# Substitutions in a minibinder against the flagellar protein FliL

The target was the flagellar protein FliL from Oceanospirillales.

Target sequence: MLKRLLLMVFLGALIQPAWAADEPVEGAEDDYVNYIELKPFVSNFVSPGKLRFLKCEITIQVTSSAAHHAVNYHKPEVRHEILMLLSSKEEEQLKTVDAQHLLAQEALGKVQQVLLAEEGEAFVADLFFTSFVLQ

Starting binder sequence: MSEKEEFLEFLKNSPDSVARAVARALLRGDTEIADKFYQIFLKNYSGDDLTEHVRRARELMLKHMEDFLKEQ

Predicted complex (target, then binder):
């Protein structure tokens, strides 16, 4: 079985590159994957004896065009809730791998809560850090 | 189950959302996106202070990603 051939035929039937220039992706929501990159976040936190900064970049994964539109339409509120979450953290909640995994889960939950409240649906599939720097 | 299938299952169930994103891209055959997220994963976890799961995910990616990225 040529799995690559079947995949190319399926994708070509729904969203060929020549057609993507003129038409939105429709009717392919089960296979739809899109990524929304948010502008960088900078947040301060206090460490013993000094003020330190978190700088991170976040990408949101959506799997439907409706979710893509909802995130973009509500982006200011989404950004506000993420910033409030980041600003609530102390160093111990930011510095370890496990803490960052929990933080990503919490940020995903905040975005889903905004969209549930505003749109009636959580929409967002996942959220991840594409950059995470403590300075 | 093959080693490649075990690798994909391990990443799909990772607590790390970038690792999950790599797996989803590989399963769709989107090698350009998979490589992008793989490089982000390596950047995020370039140090030595890693959890066991992330360390294992990095080892498996280093072992298997070249083969996946060579496929059309």

All structures and binding effects described here were computed rather than measured, and may be mistaken.

## Step 1: R24M/I40T/L50F

Versus the parent sequence, the R24M/I40T/L50F variant was predicted to be a far weaker binder. Binder R24, in helix 2, had formed a hydrogen bond with target Q61 and a salt bridge with target D126, which methionine cannot reproduce. Binder I40 had rested against target T130, while L50 only grazed target V97. The variant could not be placed reliably, and the parent was retained.

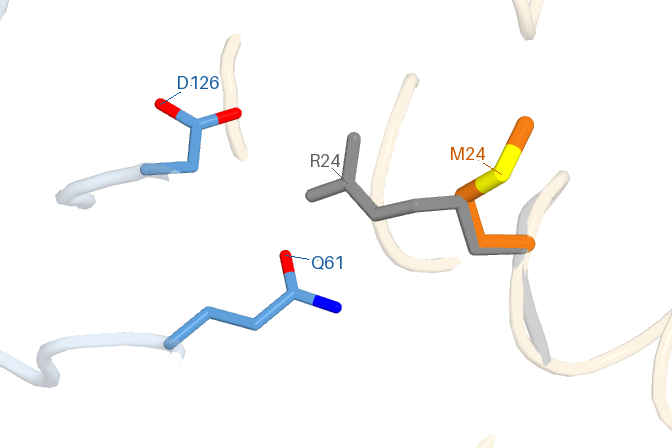
R24M near target Q61 and D126, with the old side chain gray, the new one orange and target residues blue. Here and below, any dashes link polar atoms that lie close in one sampled model; only those that persist from model to model count as bonds in the text.

## Step 2: S17L/G29A/I40V

With S17L/G29A/I40V in place, the parent sequence was expected to remain much the better binder. Binder S17 had hydrogen-bonded to the backbone of target L127 and lain against target F128. Leucine lacks the hydroxyl, and valine shortens the side chain facing target T130; binder G29 had no stable contact. No dependable complex emerged to separate these effects.

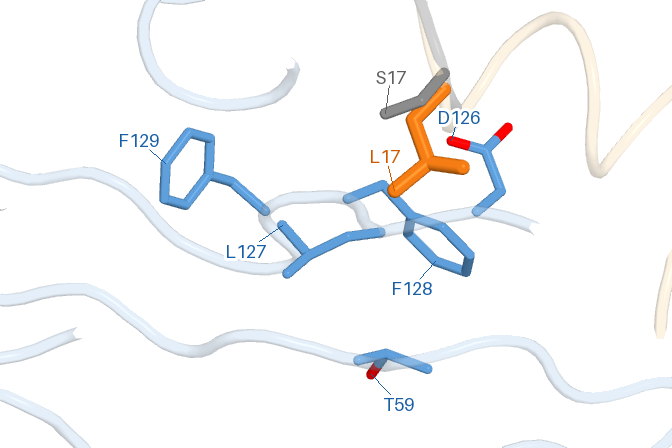
S17L beside target D126, L127, F128 and F129.

## Step 3: P15L/A21M/V54Y

Here P15L/A21M/V54Y sharply lowered predicted binding. Binder P15 had touched target H101, A21 had sat against target F128, and V54 had brushed target V97 and H101. All three replacements were larger, so crowding was plausible, although the binding mode was too uncertain to confirm it.

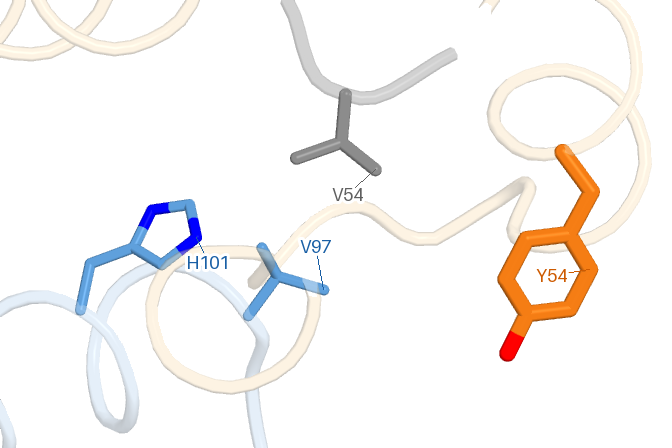
V54Y near target V97 and H101.

## Step 4: G29N/F37Y/I40M

Swapped into the parent sequence, G29N/F37Y/I40M severely impaired modelled binding, leaving no credible arrangement. In binder helix 3, F37 had packed against target Y35 and F128, and I40 against target T130. Burying a tyrosine hydroxyl among aromatic rings may have been costly, but the flexible methionine or the loss of the loop glycine could also have contributed.

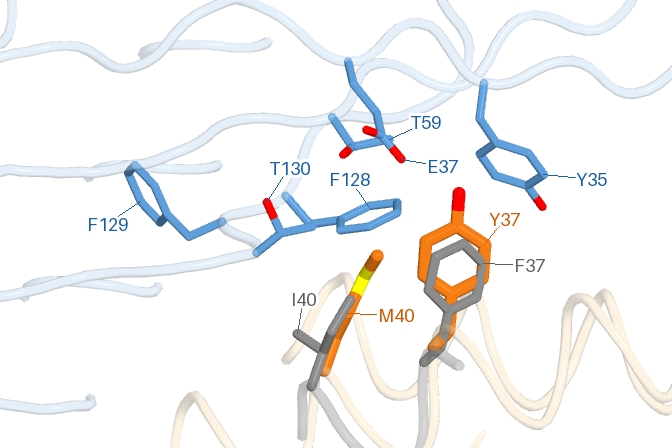
F37Y and I40M near target Y35, E37, F128 and T130.

## Step 5: R28Y/D49I/L50G

For this binder, R28Y/D49I/L50G was predicted to hinder binding greatly. Binder R28 had lain against target V33, whereas the loop residues D49 and L50 made only marginal contact with target V97. No reliable complex was obtained, and these modest original contacts did not explain so large a loss.

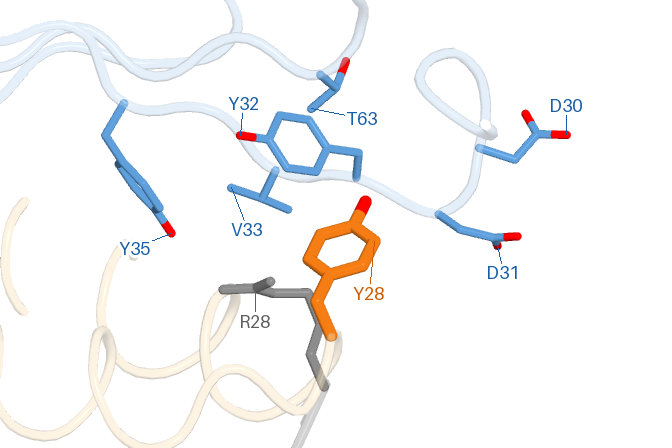
R28Y near target D31, Y32, V33 and Y35.

## Step 6: V54Q

Relative to the parent sequence, the V54Q variant was predicted to be the stronger binder. In binder helix 4, valine had scarcely reached target V97 and H101. The longer glutamine packed against V97 and hydrogen-bonded to target D98, suggesting that this target helix suited a side chain with both reach and a polar tip.

The gain came despite lost contacts between binder P15 and target H101, binder N44 and the target F129 backbone, and binder T51 and target V97. The variant became the parent sequence.

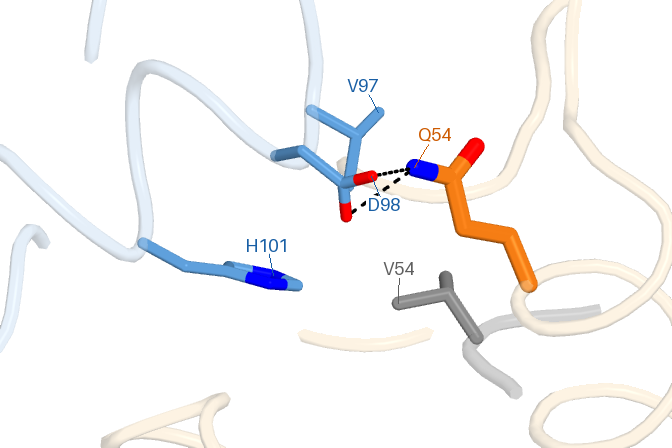
V54Q beside target V97, D98 and H101.

## Step 7: A21P/R28F/F37M

Once A21P/R28F/F37M was introduced, the parent sequence was expected to be the better binder by a wide margin. Proline at binder position 21, facing target F128, risked distorting helix 2. Phenylalanine could not keep the hydrogen bond that binder R28 now made with target Y35, and methionine removed a ring that had met target Y35 and F128. With no trustworthy structure, each explanation remained tentative.

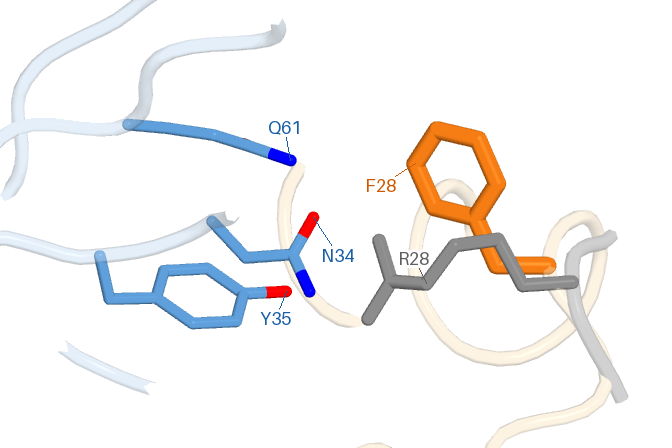
R28F near target N34, Y35 and Q61.

## Step 8: R24Y/I33M/D49E

Here R24Y/I33M/D49E raised predicted binding, and the binder shifted on the target. Binder R24 had engaged target Q61 and D126. Tyrosine gave up the salt bridge but hydrogen-bonded to target N34 and packed against target N34, Y35, Q61 and T63. Binder M33 contacted target Y35, as isoleucine had, and position 49 had no persistent contact in either form.

The broad ring at position 24 may have compensated for the lost charge pair, although its contribution was not isolated. All three substitutions were carried forward.

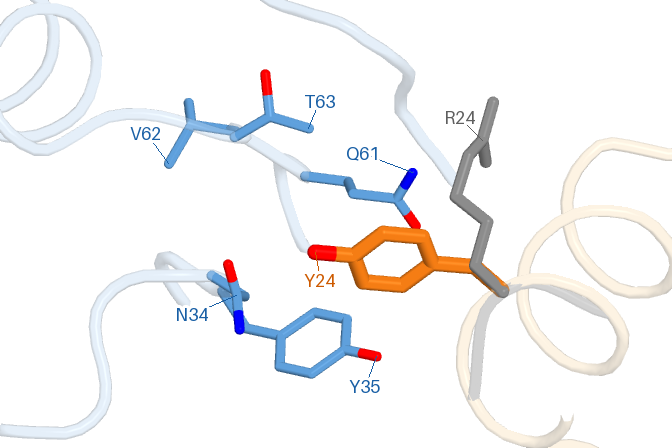
R24Y among target N34, Y35, Q61 and T63.

## Step 9: N44L/D48L/L50E

Introduced into the parent sequence, N44L/D48L/L50E boosted modelled binding. Binder N44 had only skimmed target V97, whereas L44 packed against the target strand at F129 and S131. Binder D48 had lacked a stable partner, whereas L48 met target T96 and V97. E50 lost the faint contact that leucine had made with target V97.

The binder shifted again: its Y24 left target N34 and Y35 for V33, and its R28 gained packing and a backbone hydrogen bond at target D31. Added nonpolar burial by the leucines was a plausible, though unisolated, cause of the improvement. This variant became the parent sequence.

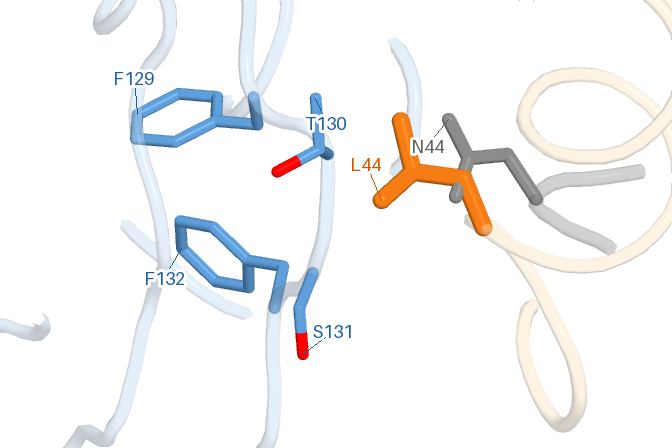
N44L beside target F129, T130, S131 and F132.

## Step 10: K12R/S17W/Y24L

For this binder, K12R/S17W/Y24L was computed to hinder binding severely, and no convincing complex formed. Binder K12 had no steady partner, but Y24 had covered target V33 and Q61, and S17 had bonded to the target L127 backbone beside F128. As with leucine in step 2, a bulky replacement for that serine may not have fitted, though both variants carried other substitutions.

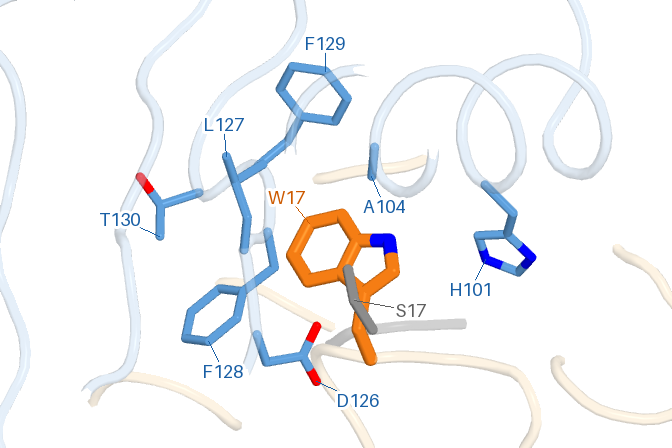
S17W near target H101, L127, F128 and F129.

## Step 11: M33L

Compared with the parent sequence, the M33L variant was predicted to be a much weaker binder. Leucine in binder helix 3 still touched target Y35, as methionine had. Elsewhere, however, binder R28 lost its packing and salt bridge with target D31, and binder Y45 lost its hydrogen bond to target H101.

The local contact did not explain the loss. Possibly the unbranched methionine let the helices seat in a way that leucine did not, although the branched isoleucine had been accommodated in earlier poses. M33 was retained.

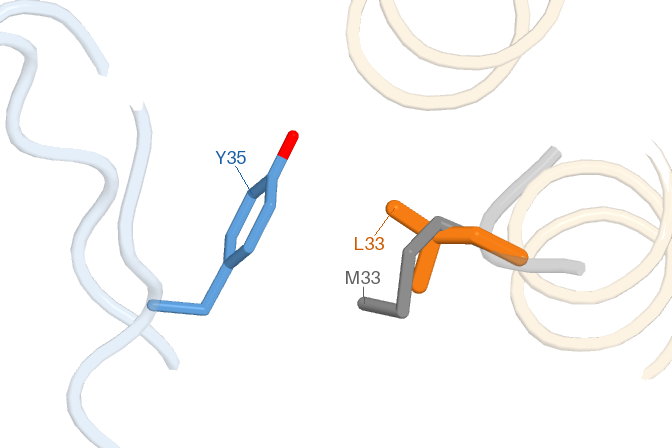
M33L against target Y35.

## Step 12: F37D/I40L/L48R

With F37D/I40L/L48R applied, the parent sequence was expected to stay far ahead as a binder. Aspartate replaced the binder ring that had met target Y35 and F128, arginine replaced the leucine on target T96 and V97, and the side chain on target T130 changed shape. Placing charges at nonpolar contacts was probably unfavorable, but the variant's position could not be established.

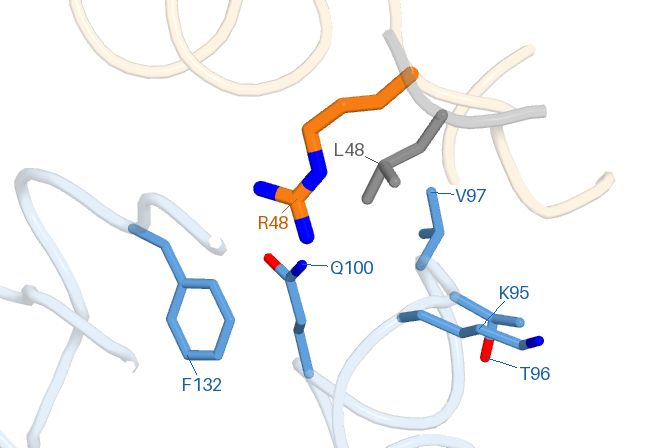
L48R near target K95, T96, V97 and Q100.

## Step 13: D16E/R20E/R28H

Here D16E/R20E/R28H greatly lowered predicted binding and left the docking unresolved. Binder R20 had formed a salt bridge with target D126, so glutamate may have turned attraction into repulsion. Histidine, shorter and largely neutral, was unlikely to preserve the salt bridge from binder R28 to target D31. D16E also lengthened the side chain that had hydrogen-bonded to target H101.

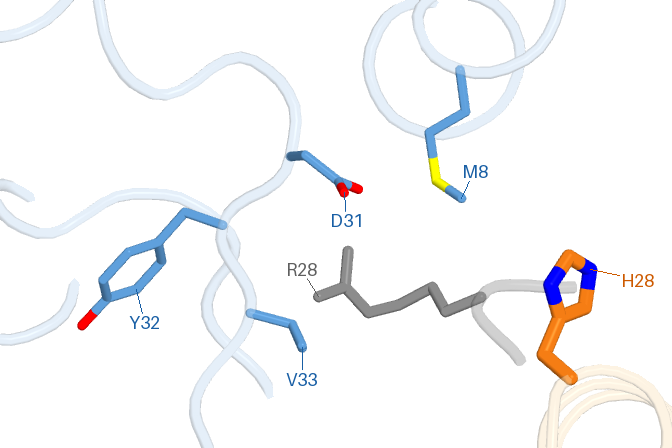
R28H near target D31, Y32 and V33.

## Step 14: I40L/L44I/L48R

Placed in the parent sequence, I40L/L44I/L48R strongly impaired modelled binding, and the binder adopted a different pose. Binder position 40 moved from target T130 to F128, and position 44 from target F129 and S131 to V97. Binder R48 formed a salt bridge with target D98 in place of the leucine's packing on T96 and V97. The new charge pair apparently did not make up for the displaced packing.

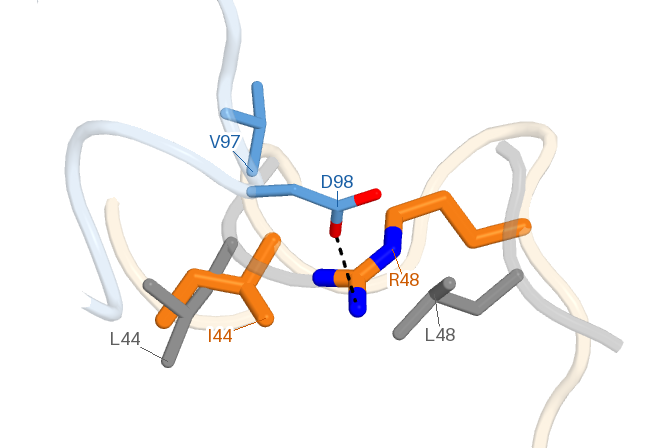
L48R and L44I near target V97 and D98.

## Step 15: D16N/L44F/T51P

For this binder, D16N/L44F/T51P was predicted to hinder binding substantially. Asparagine removed the binder charge beside target H101, and phenylalanine enlarged the side chain on target F129 and S131. Proline constrained the loop at binder T51, which had regained its contact with target V97. No well-defined complex was available to distinguish these possible causes.

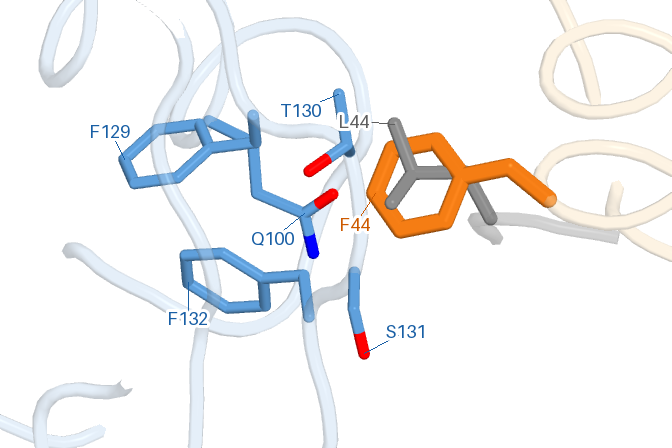
L44F near target F129, T130, S131 and F132.

## Step 16: D16L/A21V/Q54L

Against the parent sequence, the D16L/A21V/Q54L variant was predicted to be a far weaker binder. In the parent, binder D16 and Q54 both hydrogen-bonded to target H101, which leucine side chains cannot do. Valine also added bulk where binder A21 sat against target F128. Lost polar pairing or crowding could have been responsible, but the variant had no reliable placement.

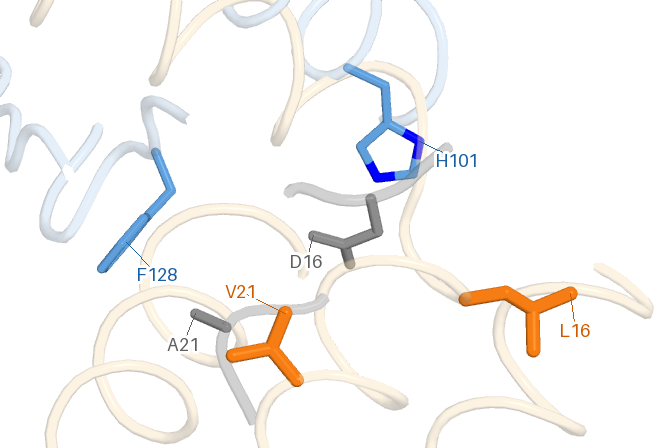
A21V and D16L near target F128 and H101.

## Step 17: L44I

With L44I in place, the parent sequence was expected to be roughly matched as a binder. Isoleucine kept the leucine's contacts with target F129 and S131 and also touched T130 and F132, without a clear benefit, so L44 was retained. This tolerance suggested that the loss in step 14 arose from I40L, L48R or the combination of substitutions, rather than from L44I alone.

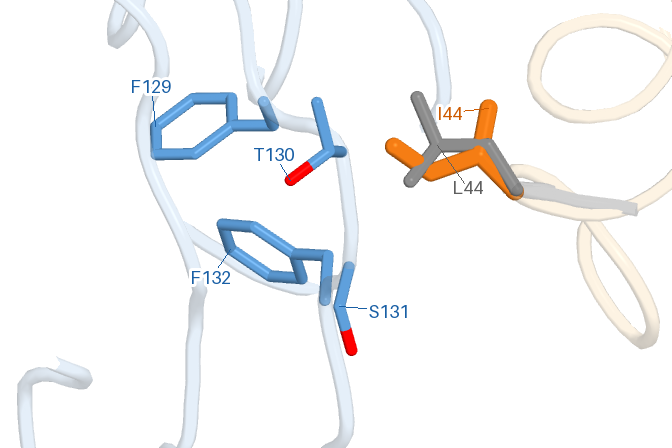
L44I beside target F129, T130, S131 and F132.

## Final design and interface requirements

The best design was the step 9 variant, which carried R24Y/I33M/N44L/D48L/D49E/L50E/V54Q. It was predicted to bind far better than the starting sequence, through a confidently modelled interface.

Final binder sequence: MSEKEEFLEFLKNSPDSVARAVAYALLRGDTEMADKFYQIFLKLYSGLEETEHQRRARELMLKHMEDFLKEQ

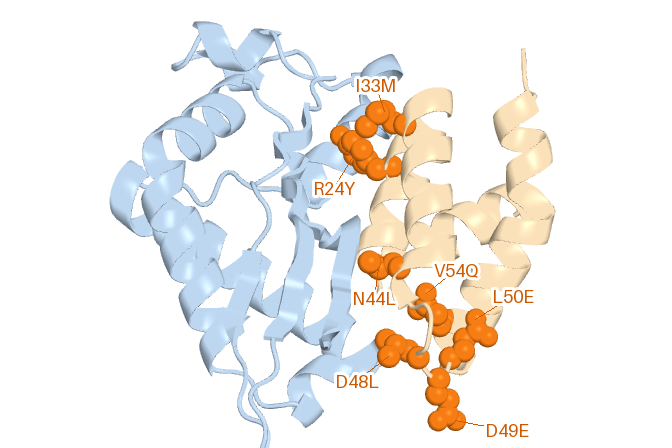
The final complex, with the target pale blue, the binder pale orange and side chains differing from the start shown as orange spheres.

The predictions favored largely nonpolar coverage of the target's strands. Binder S17, V18, A21 and F37 surrounded target F128, with small side chains at 17 and 21 and the serine bonding to the L127 backbone. Binder F37 and M33 met target Y35, I40 met T130, and either leucine or isoleucine at 44 covered F129 and S131. Binder Y24 supplied a ring against target V33 and Q61.

On the target helix, the favored designs packed binder Y45, L48, T51 and Q54 around V97 and offered H101 hydrogen bonds from D16, Y45 and Q54. Positive side chains at binder R20, R28 and K36 paired with target D126, D31 and E37, respectively.

The predictions disfavored leucine at binder position 33 and, less certainly, bulk at 17 or 21, replacement of F37 or I40, arginine at 48, and removal of the partners of target H101, D126 and D31. Of these cautions, only M33L was tested alone; the others were inferred from combined substitutions.